# Side-chain swaps in a minibinder against UPF0102 protein KDL29_10530

The target is the bacterial UPF0102 protein KDL29_10530.

Target sequence: MGSKDFGGLGEELAARLMESQGMEILERNLHIGKLGELDIVALDGETLVFCEVKCKHSNQELGGFHAINFGKQQQVKRLAGAFLVGFEGEFRYCRFDAVEVVVDIEGKAEPVVNQLKDAWR

Starting minibinder: MAKFPKKATKAERKALKKFAKSIFPEDDLSDSELEEFADEFANFFLEILDSDDEDMDEKLDKLFERYER

Predicted complex (target, then binder):
Amino acid sequence: MGSKDFGGLGEELAARLMESQGMEILERNLHIGKLGELDIVALDGETLVFCEVKCKHSNQELGGFHAINFGKQQQVKRLAGAFLVGFEGEFRYCRFDAVEVVVDIEGKAEPVVNQLKDAWR
Amino acid sequence: MAKFPKKATKAERKALKKFAKSIFPEDDLSDSELEEFADEFANFFLEILDSDDEDMDEKLDKLFERYER
């Protein structure tokens, strides 16, 4: 599976999970100039959620959720602020979520989607 | 002809104030300090949209740092 298709699968599965939880997806793969790209922006009731998605194969690490590194956390924070400059929707709070998608290397099991809400500030 | 920097709307500053309340410790910043962050961030970003500034990430990080306590 190509790296482009692999990342796209991860984001699609993350978006489906978030929708199943009642979130409204607002943006996917949103570019904001040279600051970078936001993976998923969603509304969870009155909370505006900025969700970063990481996709990996099942053979890479046993048992753990891998947090988004600090540099990426800072980048997403900059991007979230930039997104809000032009945003006119209703919200009261902001939150940063992380989703890890683990794809079975042999294709025998369904992908596992792990979510950490309010993962950093 | 040069363009004037675009200024953030009241709605944009209000949104960034809510953002600031979510990311900074609640008791560390007064209401006026949250408003200062919101105004400064909004105006700085609007200038970035019209430029090729190579150190935008560092400048934004320093802006966040000024309000972290």

All structures and binding effects here are model predictions, and experiments might show something different.

1. With the starting design as our reference, we swap E12F and A15N in helix 1 and E68R at the C-terminus. The mutant is predicted to bind more weakly. F12 keeps the contact with target V85, and N15 adds hydrogen bonds to the target backbone at L84 and F87. But E68 had a salt bridge with target K77, and R68 puts positive charge beside that lysine, a likely source of the loss.

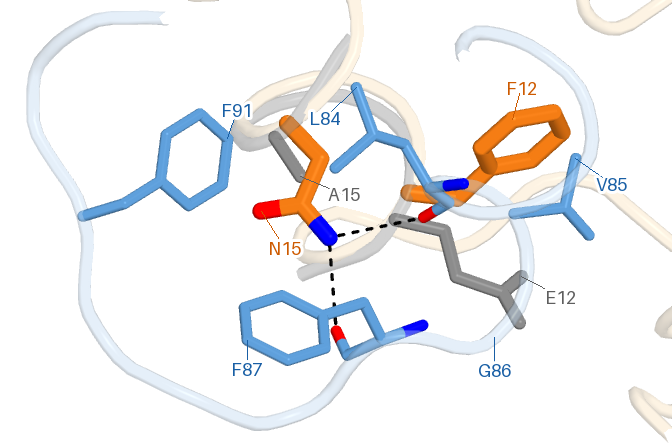
A15N and E12F near target L84, V85, F87 and F91, with old side chains gray, new ones orange and target residues blue. The close-ups each come from a single predicted structure, whose polar contacts are dashed; the text counts only contacts that most of the models share.

2. Next come A11R and E12F in helix 1, with L49Y in helix 2. Together they are predicted to be beneficial. Where A11 had no lasting contact, arginine reaches target E88 and hydrogen-bonds to the backbone of V85 and F87, plausibly capping the end of the target helix. F12 covers target L84 as well as V85, and Y49 grazes I32 and G33. We can't divide the credit, but all three swaps enter the reference.

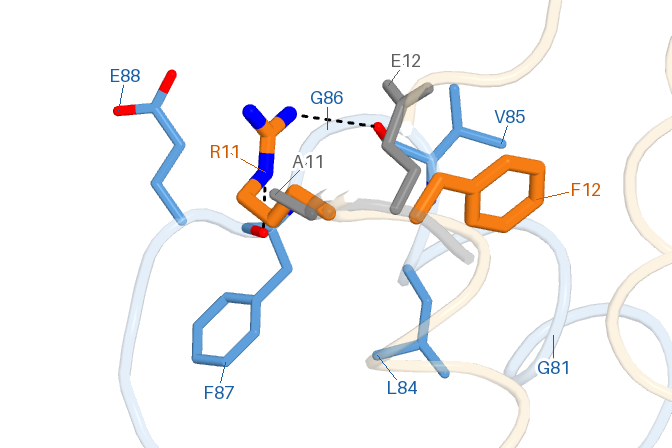
E12F and A11R beside target L84, V85, F87 and E88.

3. K18N and I23L, both in helix 1, are predicted to diminish binding. N18 keeps the lysine's hydrogen bond to the backbone of target F91 and adds R92, while L23 keeps target F96 and adds K77. Nearby, binder A15 loses target L84 and binder F19 loses F96, so the helix may sit less snugly.

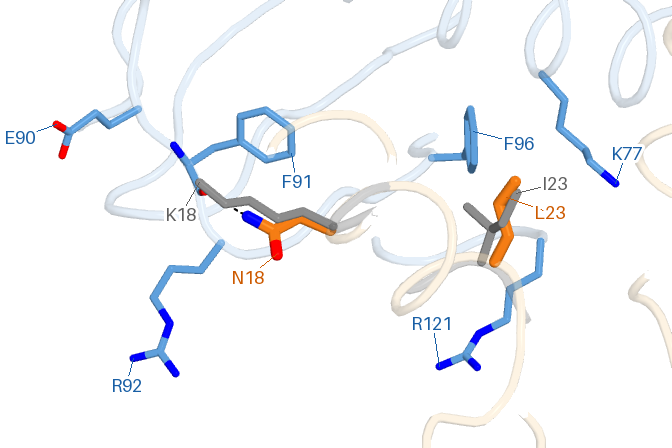
K18N and I23L with target K77, F91, R92 and F96.

4. In helix 3, D57N with L60S is predicted to be strongly deleterious. D57 formed a salt bridge with target R78, and L60 lay against that same arginine. Both replacements hydrogen-bond to it, but those bonds seem a poor trade for a complementary charge and a nonpolar neighbor.

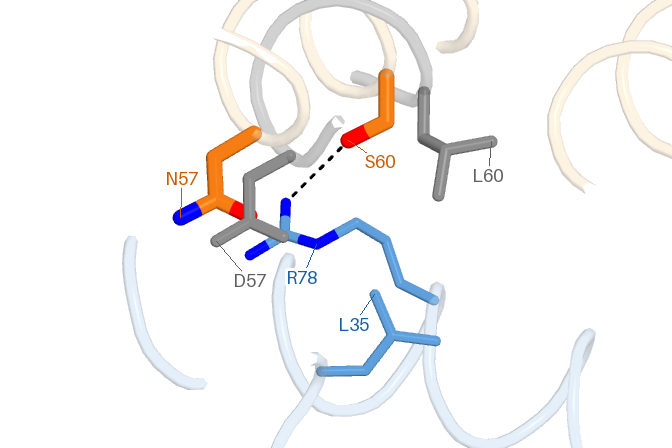
D57N and L60S near target L35 and R78.

5. We combine M1L at the N-terminus with A15G and L16Y in helix 1, and the mutant is predicted to bind more weakly. Position 1 stays off the target. Y16 presses closer to target G81 and L84 than leucine did and hydrogen-bonds to the G81 backbone. Glycine, however, gives up most of A15's contact with target L84 and F91, and it tends to destabilize helices, which may outweigh that gain.

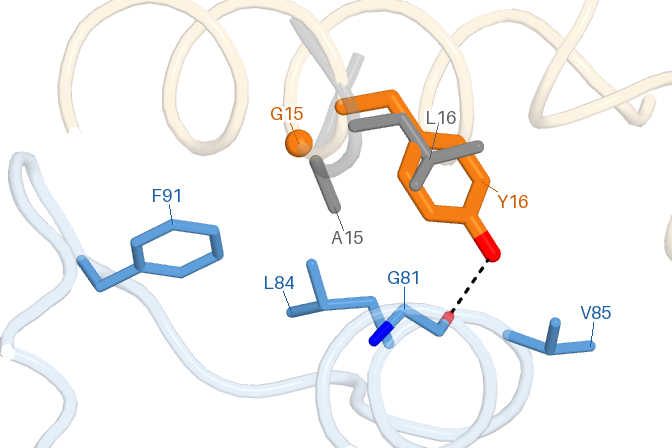
L16Y and A15G facing target G81, L84, V85 and F91.

6. M1Q, together with P25D in the loop after helix 1, is predicted to boost binding. Neither original residue had a stable contact, and Q1 still has none. D25 forms a salt bridge with the target's C-terminal R121, making it the likelier contributor. Both swaps join the reference.

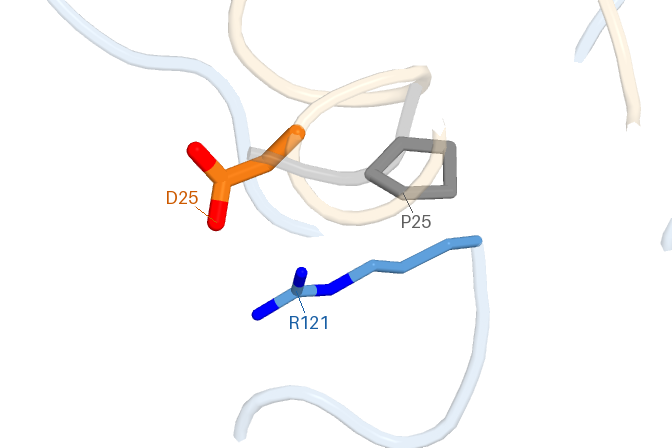
P25D beside target R121.

7. Y49D in helix 2, with D57E and D61W in helix 3, is predicted to bind far more weakly. D49 loses the tyrosine's light touch on target I32 and G33, while E57 preserves the salt bridge to target R78. W61 still lies against R78 but gives up the aspartate's salt bridge to it and hydrogen bond to target Q74. That suggests bulk is no substitute for charge here.

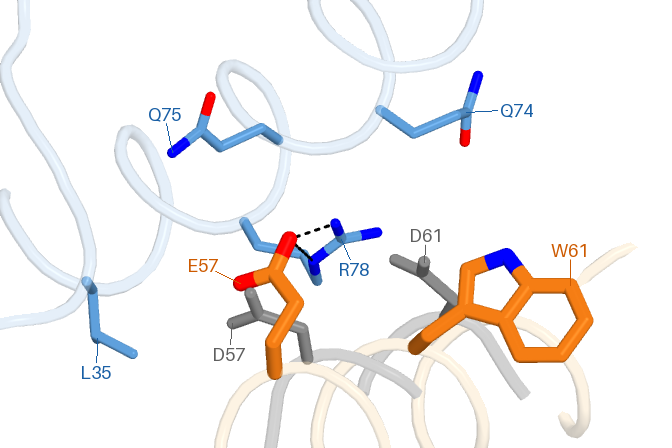
D57E and D61W with target L35, Q74, Q75 and R78.

8. The pairing of F19Y in helix 1 and L60M in helix 3 is predicted to be neutral. Y19 fills the same largely nonpolar patch as phenylalanine, formed by target A80, G81, L84, C94 and F96, and adds a hydrogen bond to the K77 backbone. M60 rests on target R78 as leucine did. Both positions appear to accept similar side chains, and the reference stays.

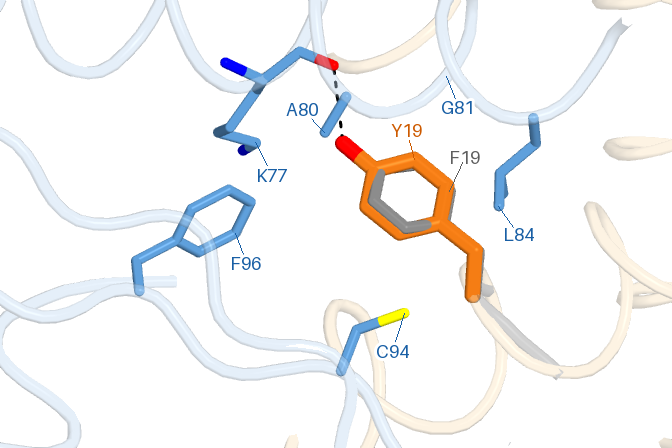
F19Y among target K77, A80, G81, L84, C94 and F96.

9. Now we take F12H and L16H in helix 1 and F64Y in helix 3. The predicted effect is strongly deleterious. The new side chains hydrogen-bond to the target backbone at V85, G81 and K77, respectively. Yet H12 loses the phenylalanine's nonpolar contacts with target L84 and V85, and the salt bridges from binder D25 and D52 to target R121 and K34 disappear. Burying polar groups may cost more than the new bonds repay.

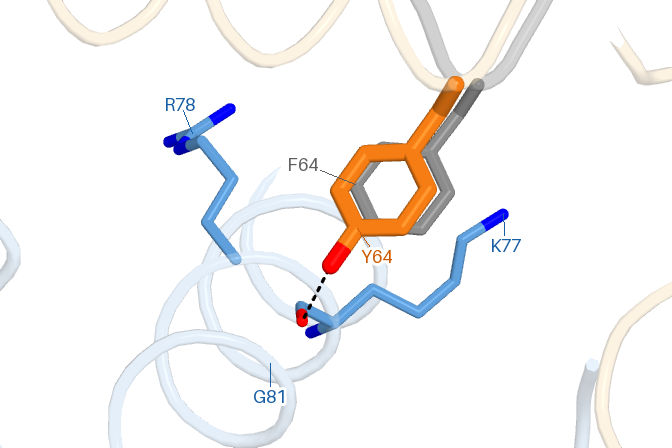
F64Y next to target K77, R78 and G81.

10. I23P in helix 1 and F45Y in helix 2 are predicted to diminish binding sharply. The binder settles into a different pose. P23 loses the isoleucine's contact with target F96, and position 45 leaves target L35, A82 and V85 for K77, C94, F96 and R121. Proline may distort the helix, or the hydroxyl may not suit the original nonpolar site; we can't separate the two.

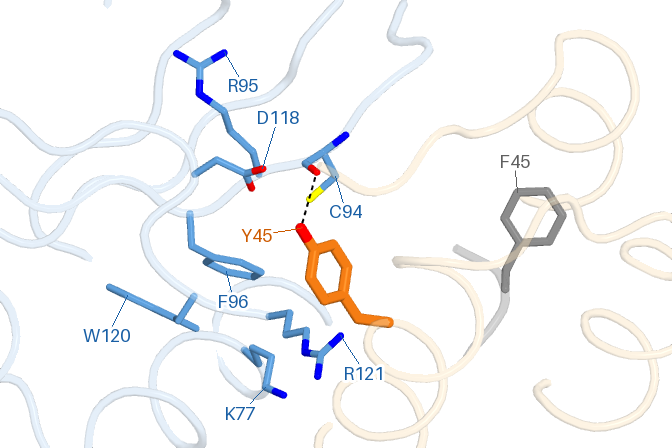
F45Y near target K77, C94, F96 and R121, with the old binder laid onto the new pose.

11. For D25L and E26Y in the loop, plus E65S in helix 3, the prediction is neutral. The salt bridge from D25 to target R121 goes, but L25 and Y26 both lean on that arginine, which E26 only brushed. S65 drops a faint contact with target Q74. Contact along the arginine may compensate for the lost charge pair. We keep the reference.

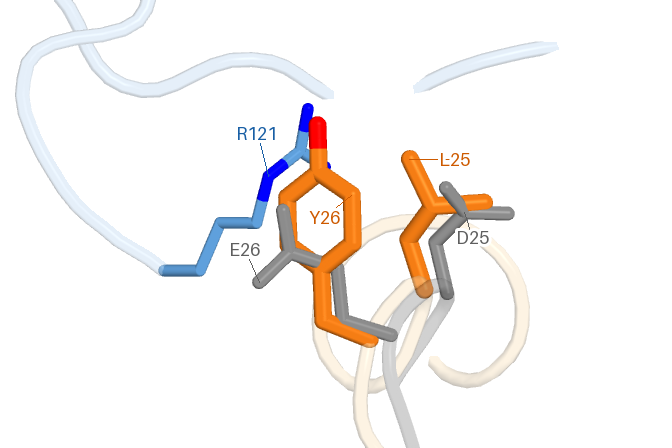
D25L and E26Y around target R121.

12. The mutant carrying F4K near the N-terminus, F12M in helix 1 and E26D in the loop is predicted to bind more tightly. K4 gives up contacts with target I32 and V85, M12 keeps V85 but not L84, and D26 skims target R121 as before. Binder F41 regains V85, perhaps because the region is less crowded, but the contacts don't clearly explain the gain. This becomes the reference.

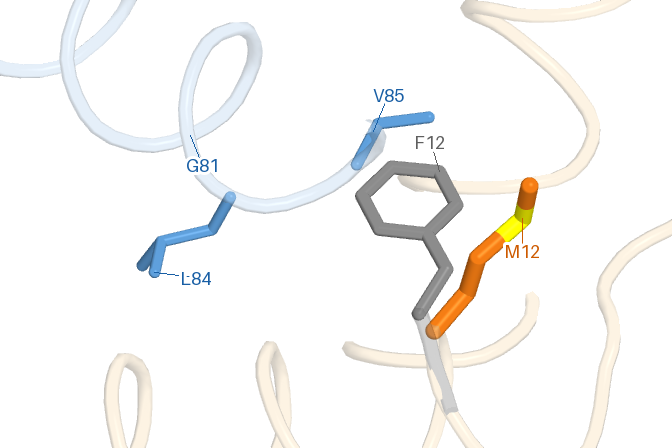
F12M beside target G81, L84 and V85.

13. M12F with A15N, both in helix 1, is predicted to be deleterious. F12 adds target G86 to the methionine's V85 contact, and N15 again bonds to the backbone of target L84 and F87. Meanwhile, binder R11 trades its hydrogen bonds at target V85 and F87 for the E88 backbone and a salt bridge with E90. The larger pair may push the arginine off a better site.

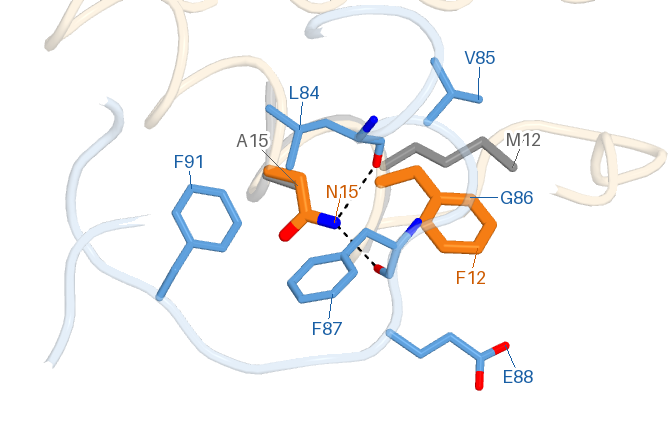
A15N and M12F along target L84 to E88 and F91.

14. Here A2L, near the N-terminus, accompanies M12F and A15N, and the combination is predicted to diminish binding. Unlike alanine, L2 reaches target L30, I32 and F83. F12 spreads over target V85, G86 and E88, and N15 makes the same backbone bonds. Binder R11 again loses target V85 and F87, and the extra nonpolar contact apparently can't compensate.

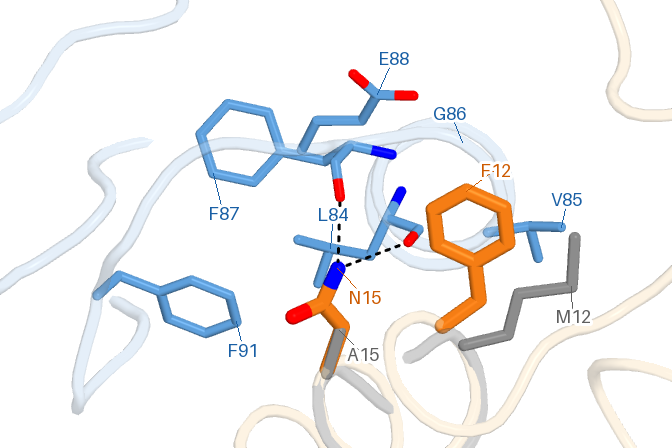
A15N and M12F near target L84, V85, F87, E88 and F91.

15. R11N and S22F in helix 1, with D57Y in helix 3, are predicted to bind more weakly. N11 keeps only the arginine's bond to the backbone of target F87. F22 covers target C94, R95, F96 and R121 but loses the serine's hydrogen bond to the C94 backbone. Y57 gains target L35 and a bond to the K34 backbone, at the price of the R78 salt bridge. Each swap sacrifices a polar interaction, so any could be responsible.

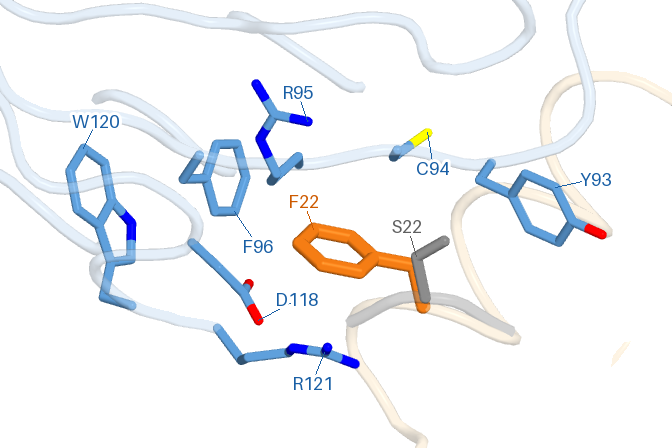
S22F against target C94, R95, F96 and R121.

16. R13K and F19L, both in helix 1, are predicted to be neutral, leaving the reference in place. Neither residue at position 13 engages the target. L19 loses target G81 but holds A80, L84, C94 and F96, so this patch doesn't seem to require an aromatic ring.

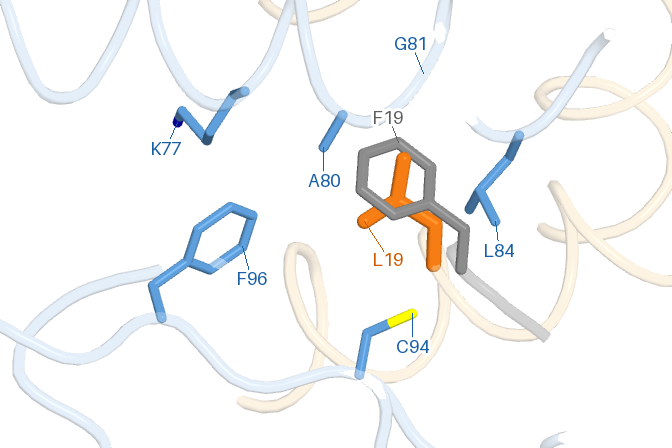
F19L among target A80, G81, L84, C94 and F96.

17. With A15N and F19L in helix 1, predicted binding is about the same, and the reference stands. L19 behaves as before. N15 adds its backbone bonds at target L84 and F87, while binder R11 loses its bond to V85 but keeps F87. Asparagine thus seems tolerable here, which points to F12, alone or alongside N15, as the trouble in mutants 13 and 14.

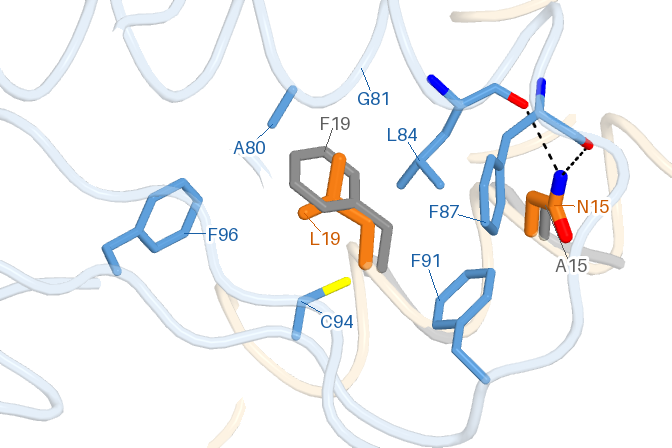
F19L and A15N with target A80, L84, F87, F91, C94 and F96.

18. D25E in the loop and L60Y in helix 3 are predicted to have a neutral effect. E25 retains the salt bridge with target R121 and also rests against it. Y60 keeps the leucine's contact with target R78 and extends to L35. Both sites appear to have room for larger residues, and the reference is unchanged.

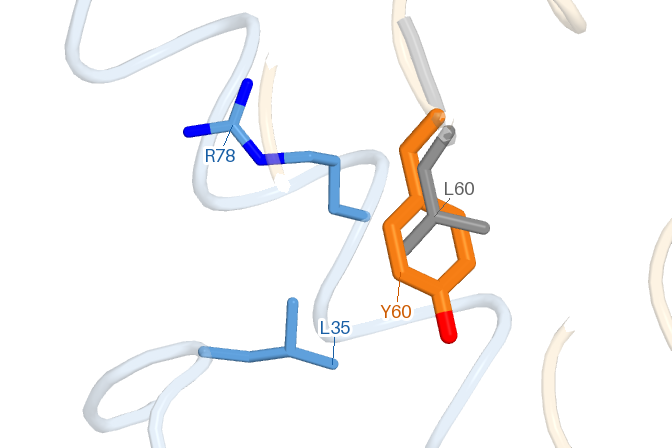
L60Y with target L35 and R78.

19. We swap D26E and E54M in the loops and D61R in helix 3, and the result is predicted to be deleterious. E26 drifts from target R121, binder D25 loses its salt bridge there, and M54 picks up a marginal contact with target K34. R61 still touches target R78, but replacing a salt bridge with a like charge is probably the main cost.

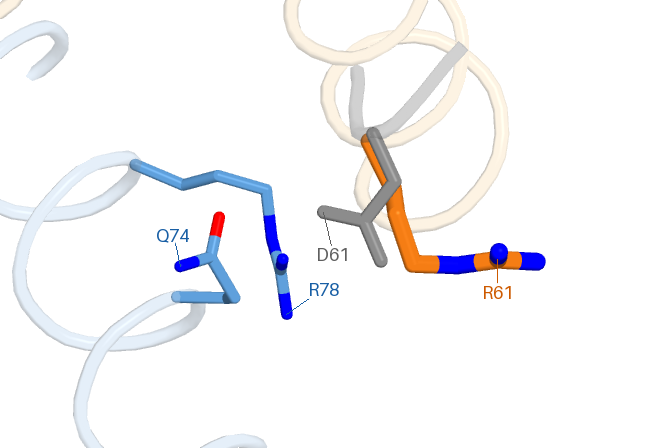
D61R near target Q74 and R78.

The best design overall is mutant 12, which carries M1Q, F4K, A11R, E12M, P25D, E26D and L49Y relative to the start. It is predicted to bind far more tightly than the starting design, with a confidently modelled interface.

Final minibinder: QAKKPKKATKRMRKALKKFAKSIFDDDDLSDSELEEFADEFANFFLEIYDSDDEDMDEKLDKLFERYER

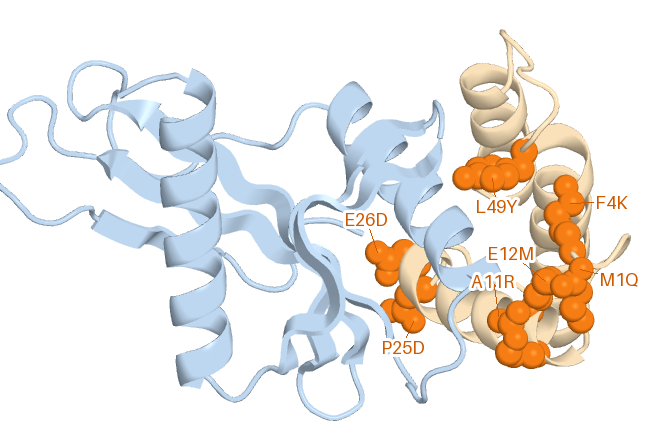
The final complex, with the target pale blue, the binder pale orange and side chains that differ from the start as orange spheres.

So what does this target want? The predictions favor a nonpolar center with complementary charges around it, though swaps came in groups and individual roles are inferred. Binder M12, L16, F19, I23, F41 and F45 cover the surface around target G81, A82, L84, V85, C94 and F96. Position 19 accepts phenylalanine, tyrosine or leucine, and methionine appears preferable to phenylalanine at 12. Binder R11, K18 and S22 hydrogen-bond to exposed target backbone.

At the rim, the predictions favor acids at binder 57 and 61 facing target R78, with a sizable hydrophobic residue at 60 and F64 alongside. Binder E68 and D52 pair with target K77 and K34. Target R121 accepts either an acid at binder 25 or bulkier contact from 25 and 26.

They disfavor positive charge near target K77 or R78, removing the acids at R78, histidines in the nonpolar center, and probably glycine or proline in helix 1. Extra hydrogen bonds or surface contact seldom seem worth displacing an interaction that already fits.